# Designing a minibinder against ribosomal protein mL49

The target was large ribosomal subunit protein mL49 from Gigasporaceae, possibly a single domain of it: MQKGSRLTTLASPVIKYVQYPYYINRTSNKSLPVYIDLKNGRTRILTILRRIEGDIQALRDDIKKDLFPKDHSTHSKVTINHTNNNVVIKGDYCFVLKKWLMDKGF

The starting binder had 67 residues: DNNYVRQEYEIGGKEFAHPFRLKDVKKDKRLLDELLEKAKEKGISEKDRKIILEAFEKFLEKLKKQQ

Computed backbone of the complex, before any changes:
């Protein structure tokens, strides 16, 4: 605890302001806007990310890069619904995506 | 438009980030409350939270001068 605070205090909270390509708005209840959608009578599960601002393709690309790299079976199944500006992932990845968003600070 | 920011903090051996929209800079209280809530969630001490707030307020003043 103490060994990091002195160096951190001298060096760190003014690291830099970094322009960023996208933003995700939490709901009024402070929840991350990640939902599961189930098709009637089927086991088809979709994970849906809503309330996206900015460069949605950059967001999709970051998700693929960090969570579903090229050799992952879900890599090709991270899509954008341009009608509602949602990111859609085939499969049940709600927990994984929420953790990833929290790690980025959303 | 390209008006989003993500600041990264490292203090007291802990790390967290604070993304926000530049259009919300005029809503200082909301941004400060967000920053404090995130720092609290990460277990950052009251002393270190004051340091973070001061740094962020200085940053907001710089942004307002650019407008």
């Amino acid at each position: 605890m103490q060994k990091g605070s002195r160096l951190t205090t001298l060096a760190s909270p003014v690291i830099k302001y970094v322009q960023y390509p996208y933003y995700i708005n939490r709901t009024s209840n402070k929840s991350l806007p990640v939902y599961i959608d189930l098709k009637n009578g089927r086991t088809r599960i979709l994970t849906i990310l809503r309330r996206i601002e900015g460069d949605i393709q950059a967001l999709r690309d970051d998700i693929k890069k960090d969570l579903f790299p090229k050799d992952h079976s879900t890599h090709s199944k991270v899509t954008i619904n341009h009608t509602n500006n949602n990111v859609v992932i085939k499969g049940d990845y709600c927990f994984v995506l929420k953790k990833w968003l929290m790690d980025k600070g959303f | 438009d390209n008006n989003y920011v993500r600041q990264e903090y490292e203090i007291g051996g802990k790390e967290f980030a604070h993304p926000f929209r530049l259009k919300d800079v005029k809503k200082d209280k909301r941004l400060l409350d967000e920053l404090l809530e995130k720092a609290k969630e990460k277990g950052i001490s009251e002393k270190d939270r004051k340091i973070i707030l001061e740094a962020f307020e200085k940053f907001l003043e710089k942004l307002k001068k650019q407008q």

The site comprised a target strand (Lys16 to Gln19), its flanking loops, the loop at Glu53 and Gly54, and a helix end leading into Gly105 and Phe106. The binder's first strand paired with the target's, while its second strand and two helices made further contacts.

Binding was never measured, so every structure and outcome here is a computer prediction. Each step mutated the template, meaning the best design so far, and was compared with it.

## The paired strand and its surroundings

The first step was Tyr4→His/Arg6→Lys/Ile11→Gln. Tyr4 paired backbones with target Tyr20, packed against Tyr20, Tyr22, Tyr23, Glu53 and Gly54, and hydrogen-bonded to the Gly54 backbone. Arg6 paired with target Val18, lay against Tyr20 and Lys104, and bonded to the Lys104 backbone. Ile11 had no steady contact. Predicted binding was far weaker, with no reliable placement of the binder. Shortening two well-connected side chains may have been responsible.

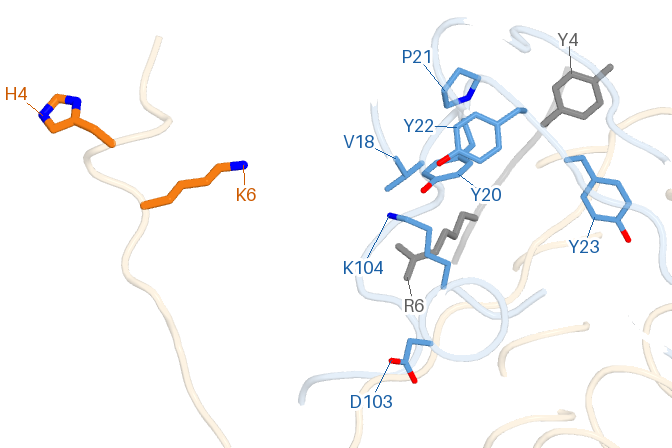
Tyr4→His/Arg6→Lys near target Val18, Tyr20, Tyr23 and Lys104, with old side chains gray, new ones orange and target residues blue. These views use one predicted model apiece and draw its polar contacts as dashes; the text counts only contacts that most of the models share.

Tyr4→His/Arg21→Ile/Ala55→Lys again replaced the tyrosine. Arg21 packed against target Tyr23, hydrogen-bonded to Asn25 and formed a salt bridge with Glu53, whereas Ala55 had no steady partner. This variant was far inferior by the score and could not be positioned with confidence. Isoleucine cannot form a salt bridge, but His4 was an equally plausible culprit.

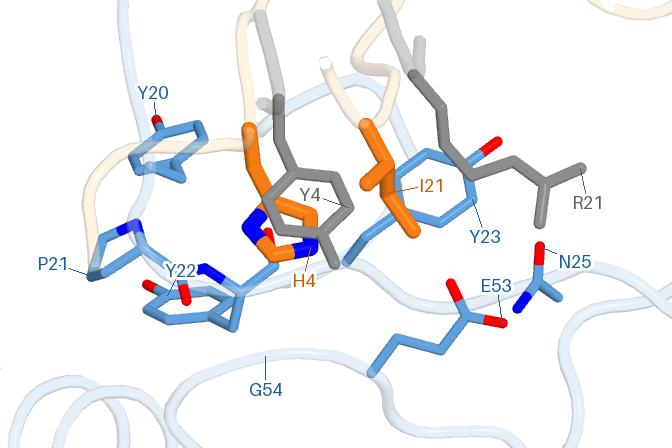
Tyr4→His/Arg21→Ile near target Tyr20, Tyr23, Asn25 and Glu53.

Arg6→Leu changed only the arginine that reached target Val18, Tyr20 and Lys104. It was predicted to be harmful. Leucine preserved the Val18 pairing and Tyr20 packing but lost Lys104, suggesting that arginine's long reach and hydrogen-bonding tip mattered.

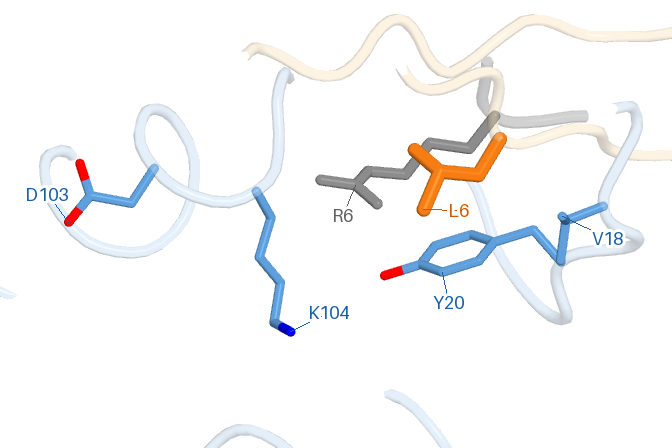
Arg6→Leu near target Val18, Tyr20 and Lys104.

Next came Gln7→Tyr/Lys23→Arg/Lys38→Ser. Gln7 grazed target Lys16 and Tyr17, Lys23 had no regular contact, and Lys38 hydrogen-bonded to the target's Gly105 backbone. The result was a much poorer predicted binder whose position was uncertain. Serine was probably too short to reach Gly105, although the other mutations may have contributed.

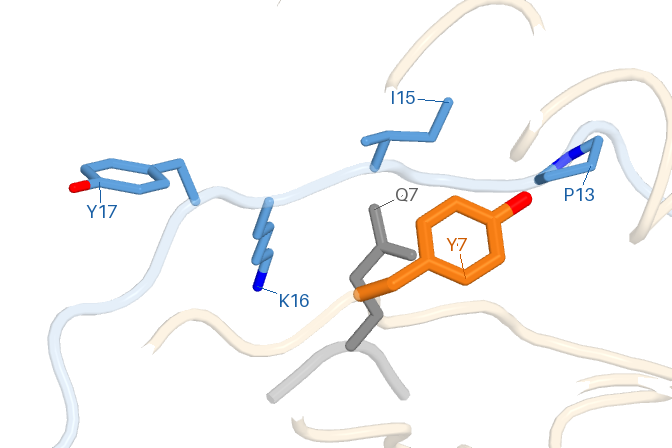
Gln7→Tyr near target Ile15, Lys16 and Tyr17.

## Around the target's C-terminus

In Asp1→Ser/Glu37→Leu/Lys38→Arg, only the Gly105-bonding lysine had been a steady contact. The variant was superior by the score and became the template. Ser1 stayed free, Leu37 packed against target Lys30, and Arg38 kept the Gly105 bond while packing against Phe106 and the like-charged Arg26. Binder Glu41 gained a salt bridge to target Arg26 and packing against Met102, and binder Lys42 bridged to target Asp103. The first helix seemed to sit more snugly, though no single mutation could be credited.

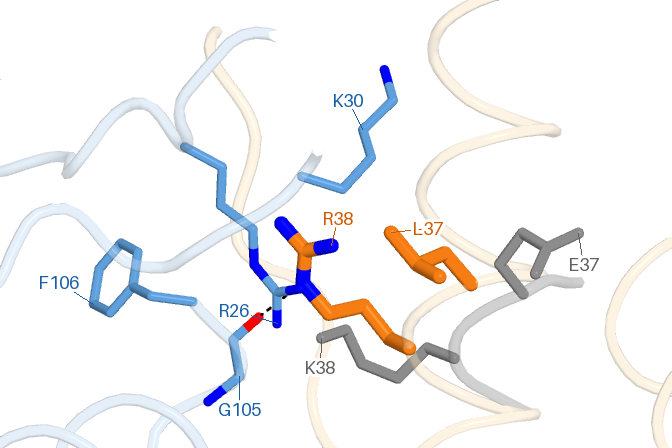
Lys38→Arg/Glu37→Leu near target Arg26, Lys30, Gly105 and Phe106.

Glu8→Gln/Arg38→Val/Asp48→Glu replaced that new arginine, along with Glu8, which paired with and packed against target Lys16, and Asp48, which had no lasting contact. Predicted binding weakened sharply, and no dependable complex emerged. Valine's short reach, or the loss of a negative charge beside Lys16, could explain this.

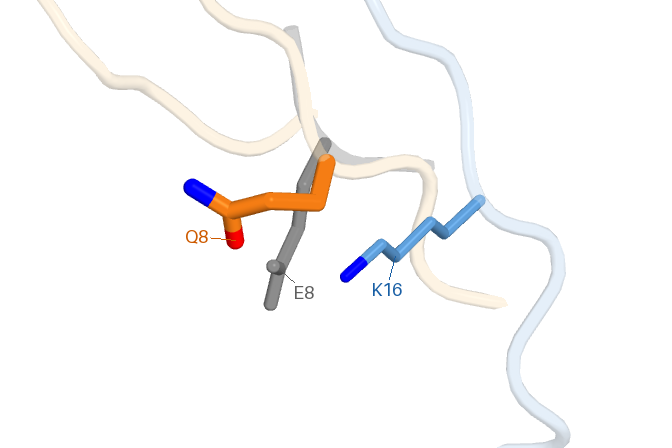
Glu8→Gln beside target Lys16.

Pro19→Asn altered a second-strand residue resting against target Tyr23, Gly105 and Phe106. This gave a better predicted binder, which was carried forward. Asn19 still packed against Gly105 and Phe106 and added a backbone hydrogen bond with Gly105. Binder Arg21 gained packing against target Glu53, Arg30 bonded to target Asn25, and Arg38 bonded to the Phe106 backbone. Proline lacks a backbone NH, so the benefit may have come from supplying one rather than from asparagine's side chain.

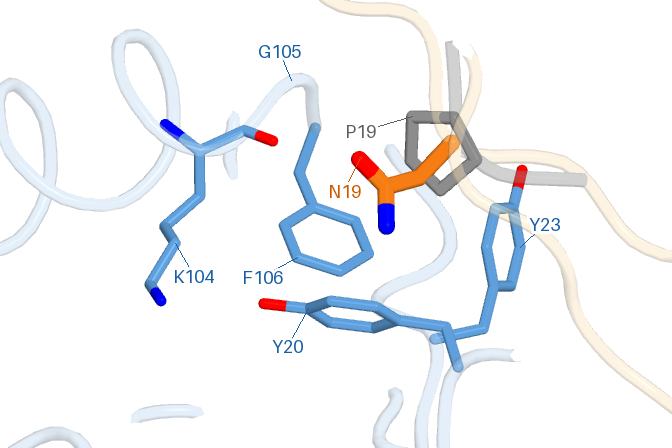
Pro19→Asn near target Tyr23, Gly105 and Phe106.

Glu41→Gln neutralized the residue that bridged to target Arg26 and touched Met102. It was inferior by the score. Gln41 kept Met102, but the salt bridge disappeared, as did Leu37's packing against target Lys30 and Arg38's against Arg26. Since glutamine is about the same size, charge was the likely difference.

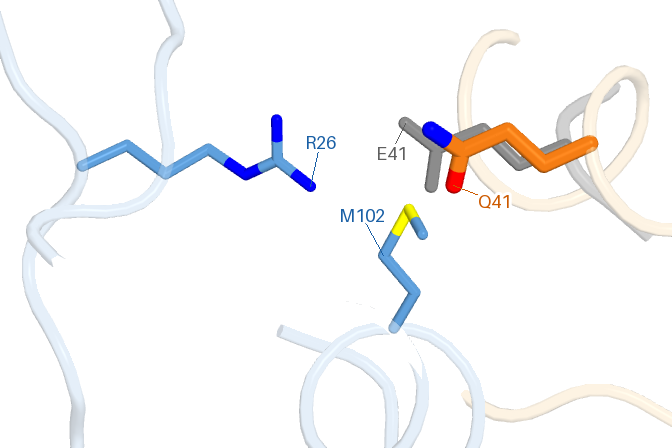
Glu41→Gln near target Arg26 and Met102.

Gly13→Ser/Phe20→Lys/Glu41→Ser removed the same salt-bridging glutamate. Gly13 had no steady contact, and Phe20 only brushed target Tyr17 and Tyr23. The combination was predicted to be very harmful, leaving the binding geometry unresolved. Beyond the missing charge, replacing a loop glycine and a hydrophobic strand residue might have unsettled the binder's fold.

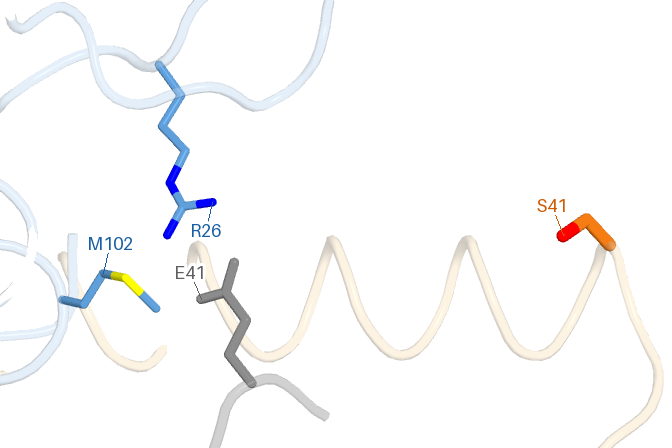
Glu41→Ser near target Arg26 and Met102.

## Along the strands and first helix

Glu8→Ala/Tyr9→Arg/Leu37→Val changed residues touching target Lys16, Pro13 and Ile15, and Lys30, respectively. The variant was a far poorer predicted binder, without a trustworthy placement. It removed an acid beside Lys16 and put a charge where a ring had met nonpolar residues, either of which might have hurt.

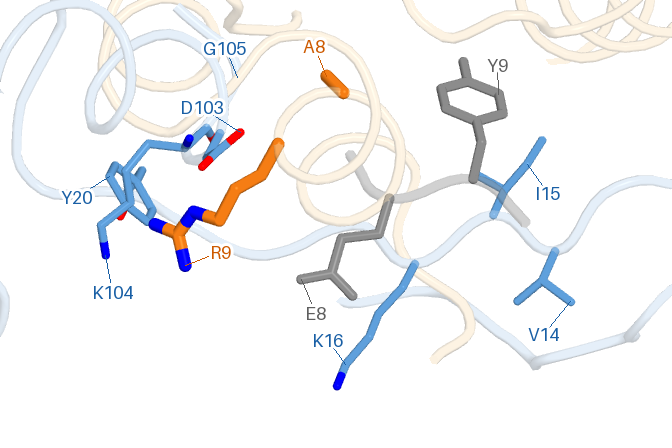
Tyr9→Arg/Glu8→Ala near target Val14, Ile15 and Lys16.

Arg6→Leu was then tried on the updated template, where arginine still bonded to target Lys104. Predicted binding was weaker. Leu6 paired with Val18 and packed against Val18 and Tyr20, but again missed Lys104. Elsewhere, binder Asn2 met target Gln19, Arg21 replaced Arg30 as the partner of target Asn25, and Ile52 and Ala55 left target Pro13. The repeat supported the inference that nonpolar packing could not replace the Lys104 bond.

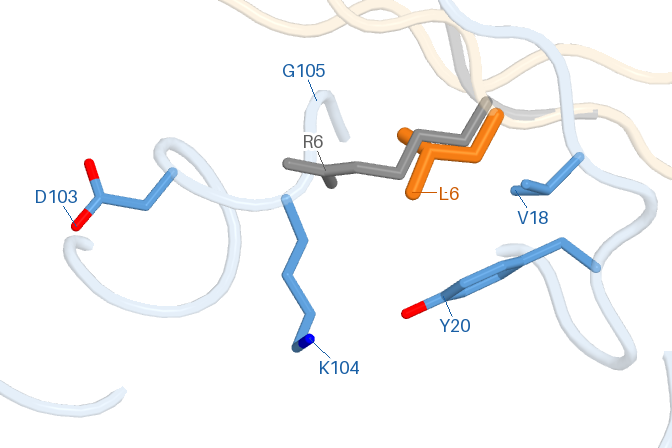
Arg6→Leu near target Val18, Tyr20, Lys104 and Gly105.

Glu8→Val/Ala17→Leu/Ile51→Tyr replaced the partner of target Lys16 and enlarged two marginal contacts: Ala17 near target Lys104 and Gly105, and Ile51 near target Ala11 and Pro13. By the score it was greatly inferior, and its docking was uncertain. Crowding or the lost charge could have been the cause.

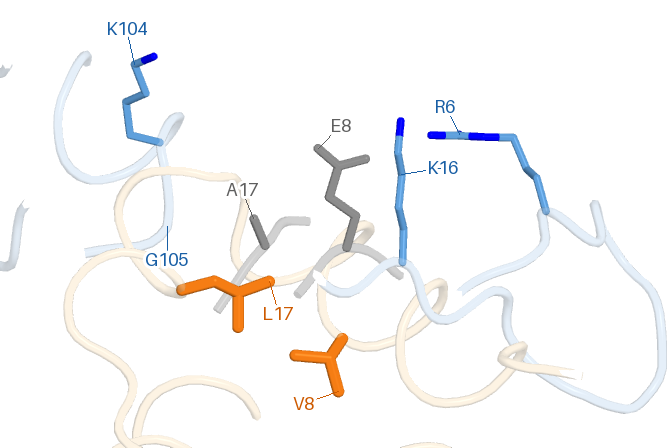
Glu8→Val/Ala17→Leu near target Lys16, Lys104 and Gly105.

In Arg21→Ile/Glu34→Tyr/Arg38→Glu, Arg21 had packed against target Tyr23 and bridged to Glu53, Glu34 had skimmed Tyr23, and Arg38 had contacted Arg26, Gly105 and Phe106. Predicted binding fell steeply, with no convincing arrangement of the chains. Although glutamate might seem to suit target Arg26, losing both arginines' contacts may have outweighed any attraction.

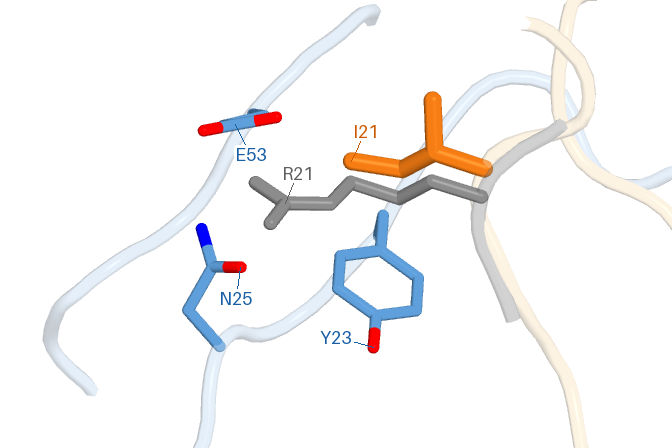
Arg21→Ile near target Tyr23, Asn25 and Glu53.

## The Pro13 loop and the Arg26 patch

Ile11→Met altered a residue that by now rested against target Pro13. It was predicted to be harmless but no real gain, so the template stayed. Methionine touched both Pro13 and target Ala11, and binder Asn2 met target Gln19. Either nonpolar side chain apparently served at this edge.

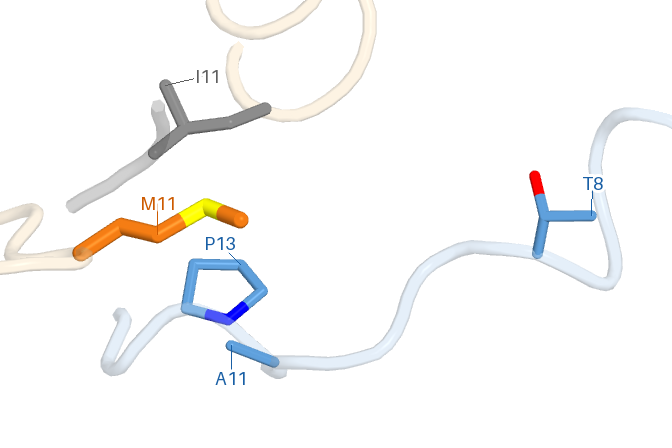
Ile11→Met near target Thr8, Ala11 and Pro13.

Glu41→Trp put a large ring in place of the partner of target Arg26 and Met102. It made a poorer predicted binder. Trp41 found no steady contact, and binder Arg30, Leu37 and Arg38 lost their links to target Asn25, Lys30 and Arg26, respectively, although Gln7 and Phe56 gained contact with target Tyr17. As with glutamine, losing the salt bridge seemed to loosen the helix.

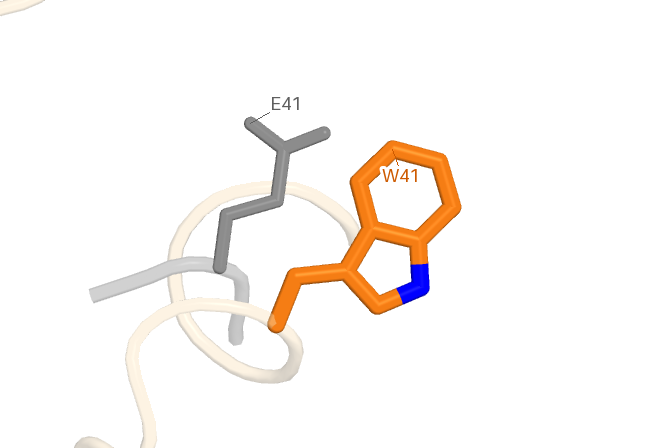
Glu41→Trp, with the old binder laid onto the new pose and no target residue close enough to draw.

Tyr9→Met replaced the ring lying against target Pro13 and Ile15. It was predicted to be helpful and became the template. Met9 touched only Ile15, while binder Gln7 gained a hydrogen bond to target Tyr17 and Asn19 packed against Tyr23. Binder Arg30 let go of target Asn25, and Ile52 and Ala55 left Pro13. A flexible side chain may have let the strand settle, but these mixed changes did not clearly explain the gain.

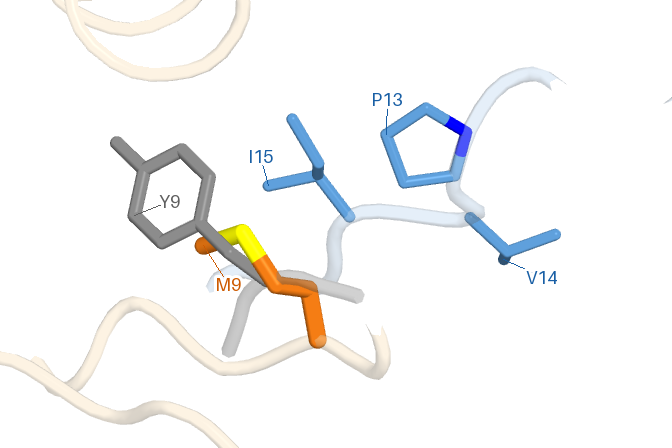
Tyr9→Met near target Pro13, Val14 and Ile15.

## What the target wants from a binder

The best design carried Asp1→Ser/Tyr9→Met/Pro19→Asn/Glu37→Leu/Lys38→Arg. It was far superior to the start by the score, with a confidently predicted interface.

Its sequence was: SNNYVRQEMEIGGKEFAHNFRLKDVKKDKRLLDELLLRAKEKGISEKDRKIILEAFEKFLEKLKKQQ

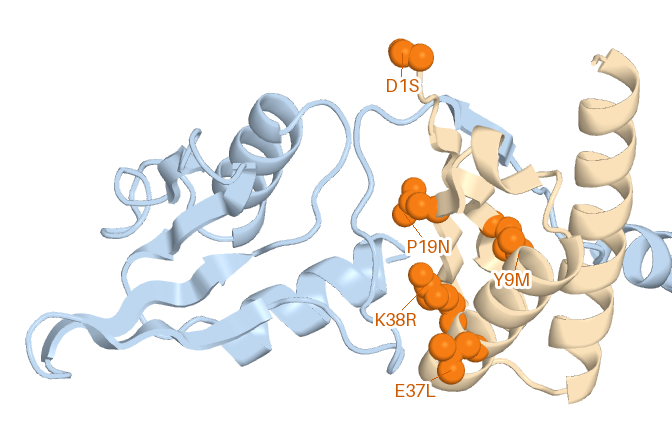
The final complex, with the target pale blue, the binder pale orange and side chains that differ from the start as orange spheres.

The predictions favored a strand paired with target Lys16, Val18 and Tyr20 through binder Glu8, Arg6 and Tyr4. Single mutations supported a long hydrogen-bond donor at binder position 6 for the target's Lys104 backbone, an acid at 41 for target Arg26, and asparagine rather than proline at 19 for backbone bonding with target Gly105. Near the target's Pro13 and Ile15, methionine beat tyrosine at position 9, while isoleucine and methionine were about equal at 11.

Less certain, because they were only changed in combinations, were the binder's Tyr4 among the target's tyrosines, Glu8 beside target Lys16, Arg21 opposite Glu53, Leu37 against Lys30 and Arg38 against Phe106. The predictions favored keeping these, and avoiding leucine at 6, neutral residues at 41 and the replacement of several established contacts at once.